Scientist: The target is a thioredoxin-dependent peroxiredoxin, and its site mixes acidic, basic and hydrophobic side chains with exposed backbone. How can a binder cover the greasy parts while giving the polar groups partners in place of water?

The target sequence is: MTNLTEGNKAPDFKTKDQNGKPVSLKDFRGKKVVLYFYPEDDTPTCTIQACNLRDNYSMLTQKGIIVLGVSPDNSKAHKKFEEKYEIPFTLLVDEEKKIIDKYGVWGEKDLYGRKYMGLHRTTFLIDEKGVIKKIFKKPRSKIHTQEILKAWEELQ

The starting minibinder is: ETHSVSYVSDDGLTVYLRAEDGKPEAKIFIFKGDDEGQPTELDKDQVLKLSKPITFTNDGIDFVLYRDKDGKLKLKIADEIVTLVKEQ

Predicted structure:
Amino acid sequence: MTNLTEGNKAPDFKTKDQNGKPVSLKDFRGKKVVLYFYPEDDTPTCTIQACNLRDNYSMLTQKGIIVLGVSPDNSKAHKKFEEKYEIPFTLLVDEEKKIIDKYGVWGEKDLYGRKYMGLHRTTFLIDEKGVIKKIFKKPRSKIHTQEILKAWEELQ
Amino acid sequence: ETHSVSYVSDDGLTVYLRAEDGKPEAKIFIFKGDDEGQPTELDKDQVLKLSKPITFTNDGIDFVLYRDKDGKLKLKIADEIVTLVKEQ
């Protein structure tokens, strides 16, 4: 589980997107950002989550909300995932898990009492000044946009 | 070309298998809930045929994938055994 809390400054990063274009978190100052972390492209839950955000994307953009997805997949895998499911938002490359580590979402998991290491699916809501306003440590993939919009409304 | 299949147990464990044409490996993901873990690479032909049990280890957790005498797909996870049903 992440050590970050609401009120913390979101850790900065530079990486590339599914098209190989450079992206920095600082590029989005002045806008609300949904930064979400998922384990791997084109798996069942990751697809449900991305498709929920896709299906509601016009509402998110009307509210000035930027969506950034992060996984350890490379640009080629991200591009295939984008094309297969018509994902309208940015997918960020983190093959070396540098962003994942900065956000503290790589950690201990449990399966039938056995411990192992993996990515904890986590979503950060980051305001126009780069401050974390809400952390979803267990996002509900099928209704995730609804959770996000409700949280932003409550923070006003 | 990528092919995949999901299996689920009564207690919410998912086994997701993914393979590409022309590659000898298949990736197996074993997880509960919404959190796919890291995959293990298995021999694709062994997974497709499943004529004998497949034993593998990921992060210190021992797994055995097999069909029982009644043809039901089973996964042994350390000391636990779950029955897997193909997700439709």
């Amino acid at each position: 589980m992440t050590n970050l809390t609401e009120g913390n400054k979101a850790p900065d990063f530079k990486t590339k997107d599914q098209n190989g274009k450079p992206v920095s978190l600082k590029d989005f100052r002045g806008k609300k950002v949904v930064l979400y972390f998922y384990p791997e492209d084109d798996t069942p839950t990751c697809t449900i989550q991305a498709c929920n955000l896709r299906d509601n994307y016009s509402m998110l953009t009307q509210k000035g909300i930027i969506v950034l997805g992060v996984s350890p997949d490379n640009s080629k895998a991200h591009k295939k995932f984008e094309e297969k499911y018509e994902i309208p938002f940015t997918l960020l490359v983190d093959e070396e898990k540098k962003i994942i580590d900065k956000y503290g979402v790589w950690g201990e998991k449990d399966l039938y009492g056995r411990k192992y290491m993996g990515l904890h699916r986590t979503t950060f809501l980051i305001d126009e000044k780069g401050v974390i306003k809400k952390i979803f440590k267990k996002p509900r993939s099928k209704i995730h946009t609804q959770e996000i919009l409700k949280a932003w409304e409550e923070l006003q | 070309e990528t092919h995949s299949v999901s299996y689920v147990s009564d207690d919410g464990l998912t086994v997701y298998l993914r393979a590409e044409d022309g590659k000898p490996e298949a990736k197996i993901f074993i997880f509960k809930g919404d959190d796919e873990g890291q995959p293990t690479e298995l021999d694709k032909d062994q997974v497709l045929k499943l004529s004998k049990p497949i034993t593998f280890t990921n992060d210190g957790i021992d797994f055995v994938l097999y069909r029982d005498k009644d043809g039901k797909l089973k996964l042994k996870i350390a000391d636990e055994i779950v029955t897997l049903v193909k997700e439709q």

Colleague: We can compare replacements in the binder, each trial building on the current lead. All binding effects are estimated from computed structures, and none has been tested experimentally.

Scientist: The first trial makes Lys23 to Glu in a loop and Glu80 to Tyr on strand 8. Lys23 has no steady partner, and Glu80 grazes target Tyr112. What happens?

Colleague: Predicted affinity rises, and both replacements stay. Tyr80 rests against target Tyr112, while Glu23 finds no lasting contact. Aromatic packing is a plausible reason, though neither replacement is tested alone.

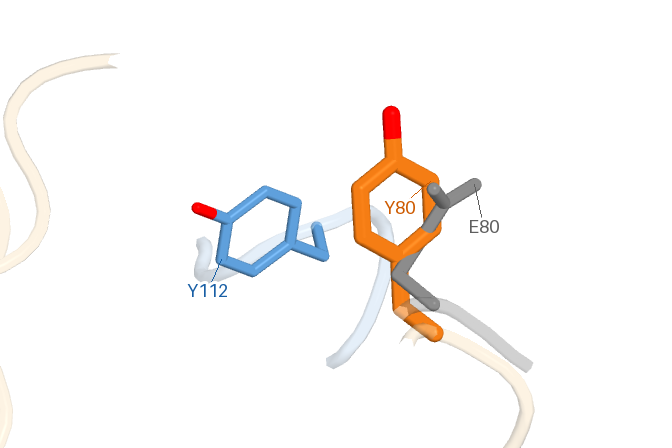
Glu80 to Tyr beside target Tyr112, with the old side chain gray, the new one orange and target residues blue. Dashes in these pictures mark polar contacts in a single prediction; only those that persist from model to model count as bonds in the text.

Scientist: What about Arg18 to Glu on strand 2 with Phe29 to Tyr on strand 3? Arg18 forms a salt bridge with target Glu40 and hydrogen-bonds to the backbone of target Asp41 and Asp42. Phe29 lies against target Glu40 and Thr43.

Colleague: The pair ranks far worse and is dropped. No reliable binding arrangement emerges, but an acid facing this acidic loop would probably be repelled.

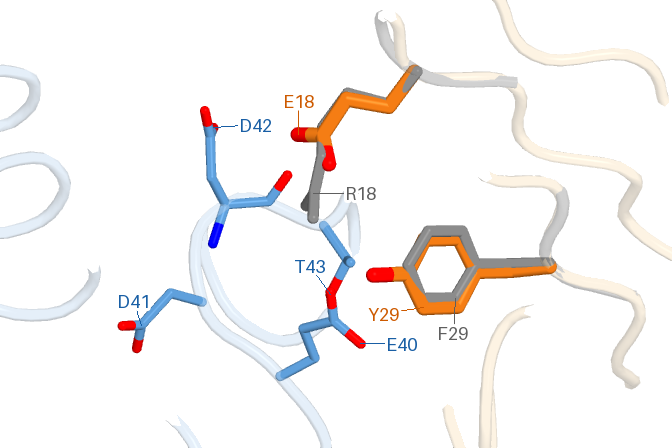
Arg18 to Glu and Phe29 to Tyr, overlaid on the earlier pose near target Glu40 through Thr43.

Scientist: Next come Asp11 to Val in a loop and Glu36 to Arg on strand 4. Asp11 hydrogen-bonds to target Tyr112. Glu36 bonds to target Thr43, Thr45 and the backbone of Thr45 and Cys46, and pairs with target Arg121.

Colleague: This is strongly disfavored by the calculation, so the current lead stands. The binder's placement is uncertain. Arginine presumably cannot substitute for a hydrogen-bond acceptor beside a positive charge, and valine gives up a polar group too.

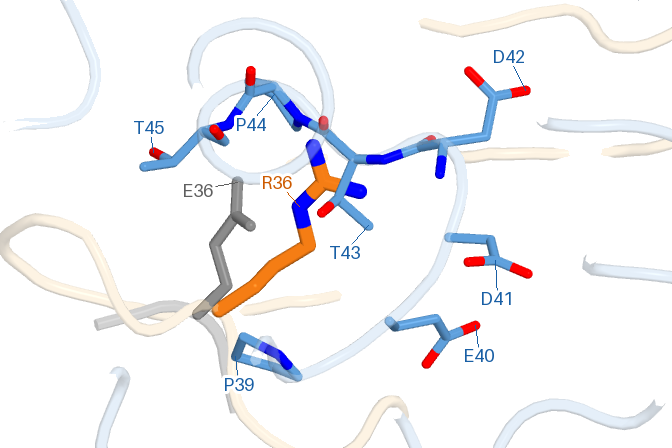
Glu36 to Arg, overlaid on the earlier pose near target Pro39 through Thr45.

Scientist: And Gln38 to Phe on strand 4 with Val82 to Leu on strand 8? Gln38 contacts target Trp106, while Val82 hardly reaches target Tyr112.

Colleague: The variant outperforms in silico and becomes the current lead. Phe38 settles against target Leu111 and Tyr116, and Leu82 reaches target Tyr112, suggesting better burial of hydrophobic surface. The binder's Asp34 also gains a backbone hydrogen bond to target Thr45, and its Asp35 a salt bridge to target Arg121.

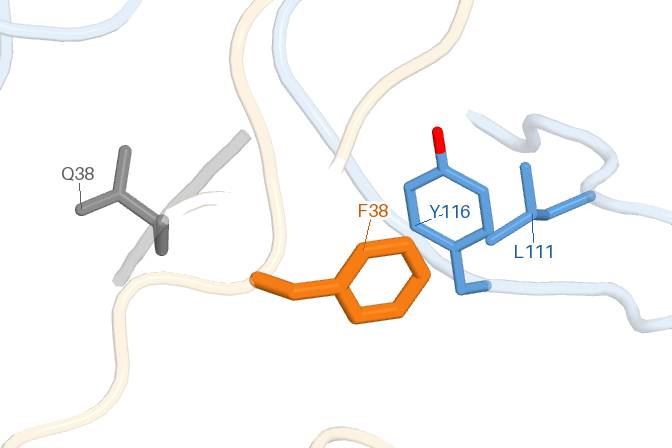
Gln38 to Phe near target Leu111 and Tyr116, with the old binder overlaid on the new pose.

Scientist: Take Phe29 to Tyr with Glu36 to Asp. The old ring touches target Glu40 and Thr43, and the old acid holds the target's Thr43 to Cys46 stretch and Arg121.

Colleague: Predicted affinity falls, and neither is kept. Asp36 retains the polar bonds but leaves target Pro44, and Tyr29 leaves target Glu40. The bonds just gained by binder Asp34 and Asp35 disappear, so the fit may be looser.

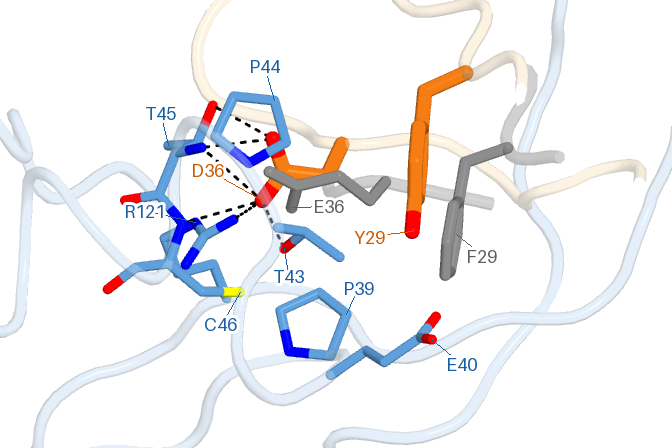
Glu36 to Asp and Phe29 to Tyr near target Glu40, Thr43, Pro44, Thr45 and Arg121.

Scientist: How about Leu13 to Ile on strand 2 and Glu36 to Leu? Leu13 leans on target Tyr112, and Glu36 has that same polar network.

Colleague: They are expected to hurt greatly and are discarded. Ile13 still meets target Tyr112. Leu36 touches target Pro39, Glu40 and Thr43, but its side chain cannot form hydrogen bonds or a salt bridge, which is probably the larger cost.

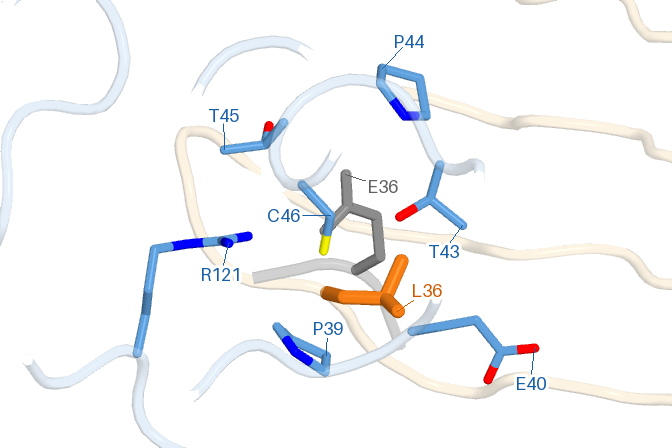
Glu36 to Leu near target Pro39, Glu40, Thr43, Thr45 and Arg121.

Scientist: Now consider Asp34 to Ser with Phe38 to Met. Asp34, in a loop, bonds through its backbone to target Thr45 and Arg121, while Phe38 covers target Leu111 and Tyr116.

Colleague: That ranks worse, leaving the current lead in place. Ser34 keeps the bond to target Arg121 but loses the one to Thr45, and Met38 merely brushes target Pro39 and Glu40. Uncovering the hydrophobic patch may contribute.

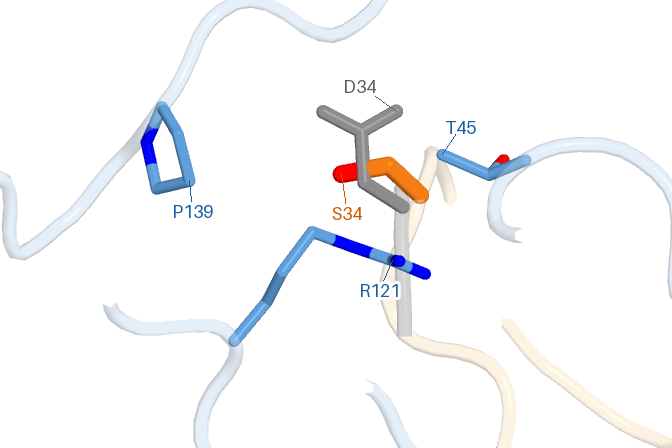
Asp34 to Ser near target Thr45, Arg121 and Pro139.

Scientist: What if Glu36 to Asp comes with Gln46 to Ser? Glu36 grips the target's threonines and Arg121, whereas Gln46, in the binder's helix, has no regular contact.

Colleague: The combination underperforms in silico and is set aside. Asp36 keeps the same partners, and Ser46 has none. However, binder Tyr16 loses its hold on target Asp42 and Thr43, and binder Asp34 its bond to target Thr45. Perhaps the shorter acid makes its neighbors adjust.

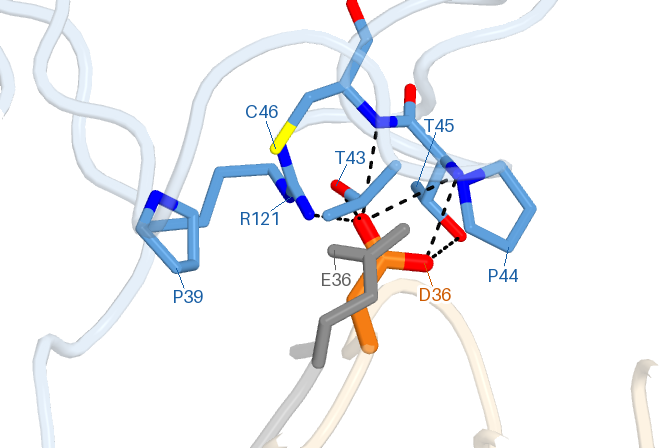
Glu36 to Asp near target Thr43 through Cys46 and Arg121.

Scientist: Then Arg18 to Asn with Pro39 to Val on strand 4? Arg18 engages the target's acidic loop, and the binder's Pro39 skims target Glu40.

Colleague: The calculation disfavors them, so neither stays. Asn18 has no stable partner, and Val39 makes only glancing contacts. Binder Glu20 gains a salt bridge to target Lys84, apparently too little to offset losing arginine's reach and charge.

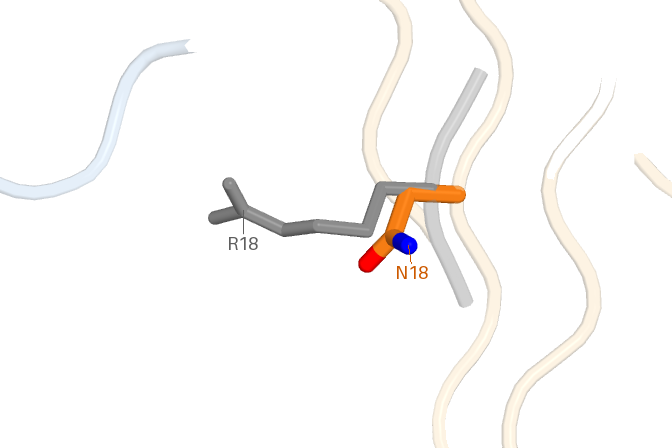
Arg18 to Asn, with the old binder overlaid on the new pose and no target residue close enough to draw.

Scientist: Suppose it is Arg18 to Lys and Phe29 to His, where the old residues together contact target Glu40 through Thr43.

Colleague: Predicted affinity falls, and the current lead holds. Lys18 keeps the salt bridge to target Glu40 and the bond to Asp41's backbone, but misses Asp42's. His29 adds a hydrogen bond to target Glu40, while bonds to target Thr45 are lost elsewhere. Charge alone may not replace arginine's branched hydrogen-bonding group, though histidine could share the blame.

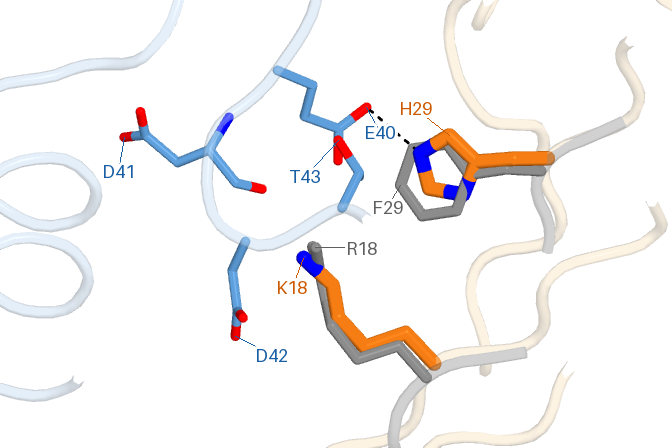
Arg18 to Lys and Phe29 to His near target Glu40 through Thr43.

Scientist: What of Phe38 to Trp and Ala78 to Trp? Phe38 sits on target Leu111 and Tyr116, and Ala78, in a loop, just reaches target Arg114.

Colleague: These are expected to hurt and are not retained. Trp78 lies along target Arg114, but Trp38 keeps target Leu111 without Tyr116. Binder Asp34 and Asp35 lose bonds too, so the added bulk may disturb the fit.

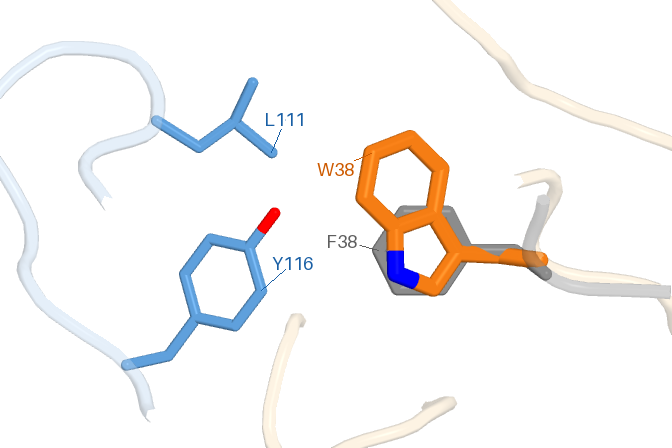
Phe38 to Trp near target Leu111 and Tyr116, with the old binder overlaid on the new pose.

Scientist: Here are Lys27 to Trp on strand 3 and Ile61 to Tyr on strand 6. Lys27 pairs with target Glu40, and Ile61 nestles against target Arg114 and Tyr116.

Colleague: The variant ranks far worse and is dropped. The binder shifts, Trp27 has no consistent contact, and Tyr61 retains only target Arg114. Binder Arg18 trades target Glu40 for Asp42 and approaches the target's positive Lys84. Either the lost charge or the larger rings could be responsible.

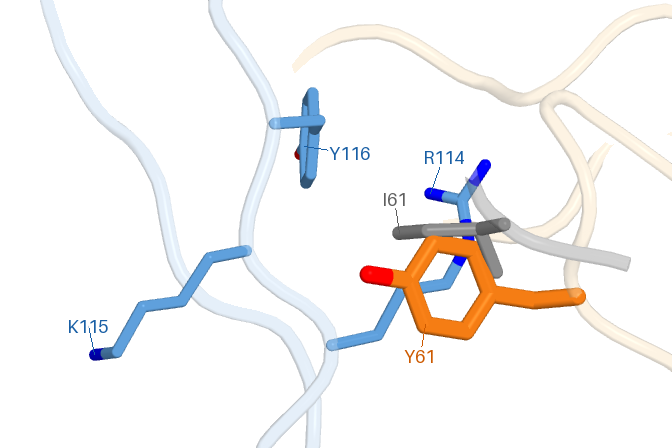
Ile61 to Tyr near target Arg114, Lys115 and Tyr116.

Scientist: And Arg18 to Gly with Glu36 to Gln? The old residues form salt bridges to target Glu40 and Arg121, respectively, and both bond to target backbone.

Colleague: Predicted affinity falls sharply, and neither is carried forward. There is no trustworthy pose to read contacts from, but removing both charges plausibly weakens both polar attachments.

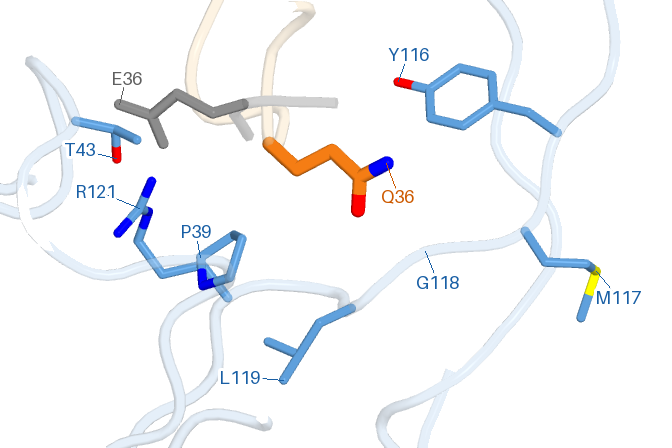
Glu36 to Gln near target Pro39, Thr43, Tyr116, Leu119 and Arg121.

Scientist: Next is Tyr16 to Glu on strand 2 with Glu36 to Asp. Tyr16 bonds to the backbone of target Asp42 and touches target Thr43 and Pro44. Glu36 holds its network around target Thr45.

Colleague: The pair is favored by the calculation and becomes the current lead. Glu16 touches only target Pro44, and Asp36 keeps the polar bonds. Binder Phe29 gains target Pro44, while binder Arg18 moves its salt bridge from target Glu40 to Asp42. The contacts do not clearly explain the gain. Since Asp36 also appears in disfavored variants, its value seems to depend on the accompanying replacement.

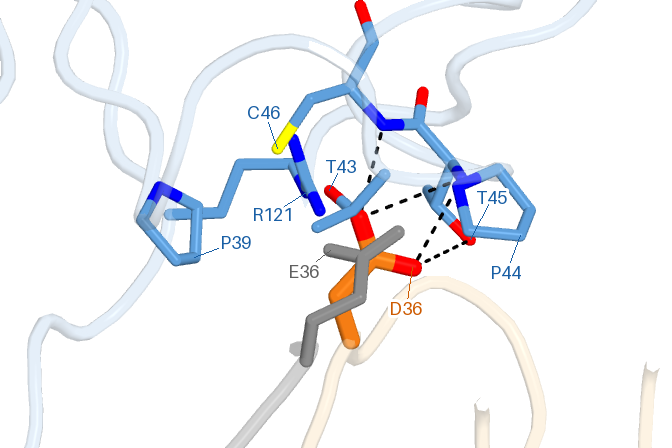
Glu36 to Asp beside target Thr43, Pro44, Thr45, Cys46 and Arg121.

Scientist: What about Pro39 to Ser and Asp59 to Ala? The binder's Pro39 lightly touches target Glu40 and Thr43, and Asp59, in a loop, rests on target Tyr116.

Colleague: They are expected to help, and both are kept. Ser39 grazes target Glu40, and Ala59 stays on target Tyr116. Binder Asp36 now hydrogen-bonds to that tyrosine, giving up target Thr43 and the Thr45 backbone, and binder Asp35 gains a backbone bond to target Lys109. Alanine may be easier to bury than an acid, and removing proline may let the strand adjust.

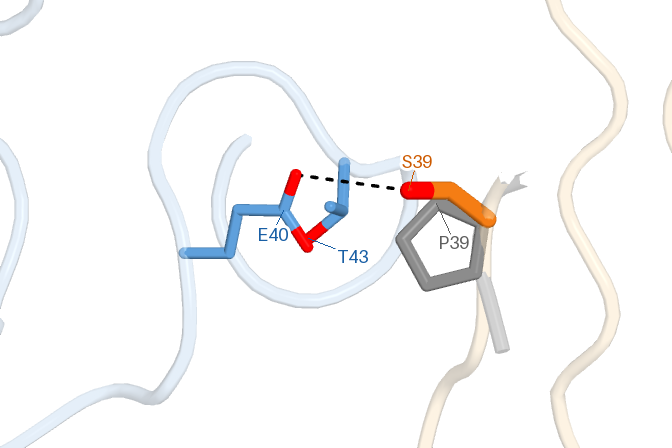
Pro39 to Ser near target Glu40 and Thr43.

Scientist: On this background, how do Arg18 to Glu and Phe29 to Tyr fare? Arg18 now bonds to target Asp42 close to target Lys84, and Phe29 covers target Thr43 and Pro44.

Colleague: They underperform badly in silico, so the current lead stands. Tyr29 adds a bond to the backbone of target Asp42, but Glu18 has no steady partner. Pairing with the acidic loop seems to matter more than relieving repulsion from the lysine.

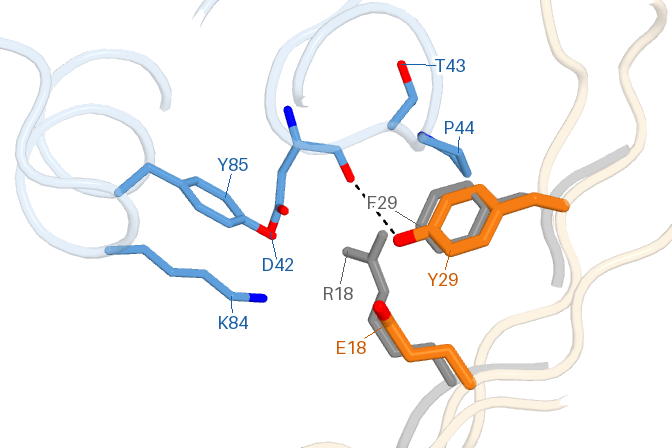
Phe29 to Tyr and Arg18 to Glu near target Asp42, Thr43, Pro44, Lys84 and Tyr85.

Scientist: And Arg18 to Glu with Gly60 to Asp? Arg18 holds target Asp42, while Gly60, in a loop, has no persistent contact.

Colleague: This ranks far worse and is discarded. Asp60 gains a backbone bond to target Arg114, but Glu18 only brushes target Lys84, and binder Asp36 loses target Tyr116. Every variant with Glu18 fares much worse, which points to the charge reversal without isolating it.

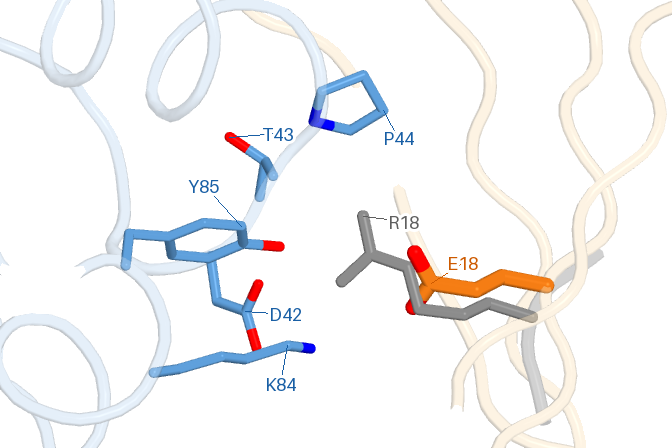
Arg18 to Glu near target Asp42, Thr43, Pro44, Lys84 and Tyr85.

Scientist: Which design comes out best overall?

Colleague: The one carrying Tyr16 to Glu, Lys23 to Glu, Glu36 to Asp, Gln38 to Phe, Pro39 to Ser, Asp59 to Ala, Glu80 to Tyr and Val82 to Leu. It ranks far better than the start, with a confidently predicted interface.

Its sequence is: ETHSVSYVSDDGLTVELRAEDGEPEAKIFIFKGDDDGFSTELDKDQVLKLSKPITFTNAGIDFVLYRDKDGKLKLKIADYILTLVKEQ

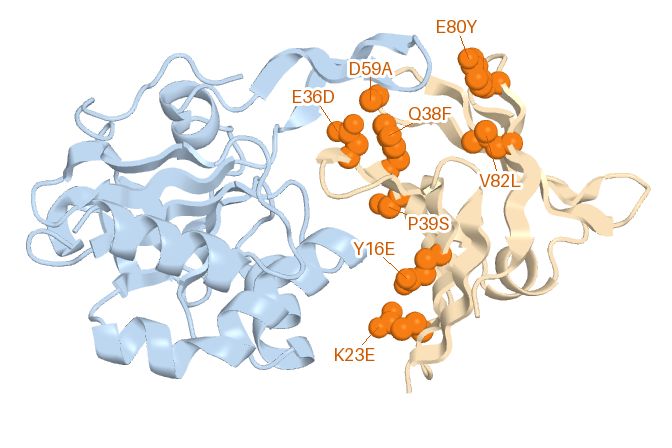
The whole final complex, with the target pale blue, the binder pale orange and side chains that differ from the start as orange spheres.

Scientist: So what does this target want from a binder?

Colleague: The predictions favor hydrophobic cover for target Leu111, Tyr112 and Tyr116, supplied by binder Leu13, Phe38, Ile61, Phe63, Ile77, Tyr80 and Leu82. They favor binder Arg18 facing the acidic loop, Phe29 over target Thr43 and Pro44, and an acid at binder position 36, whose preferred length depends on context. The backbone of binder residues 33 to 35 bonds to target Thr45, Arg121 and Lys109, while binder Glu20 and Glu23 pair with target Lys84 and Lys80.

They disfavor variants that replace Arg18, remove the acid at 36, exchange Phe38 for methionine or tryptophan, or put large rings at 27 and 61 together. Because the replacements come in pairs, each preference is an inference, but together they favor filling the hydrophobic patch snugly while preserving the charged partners beside it.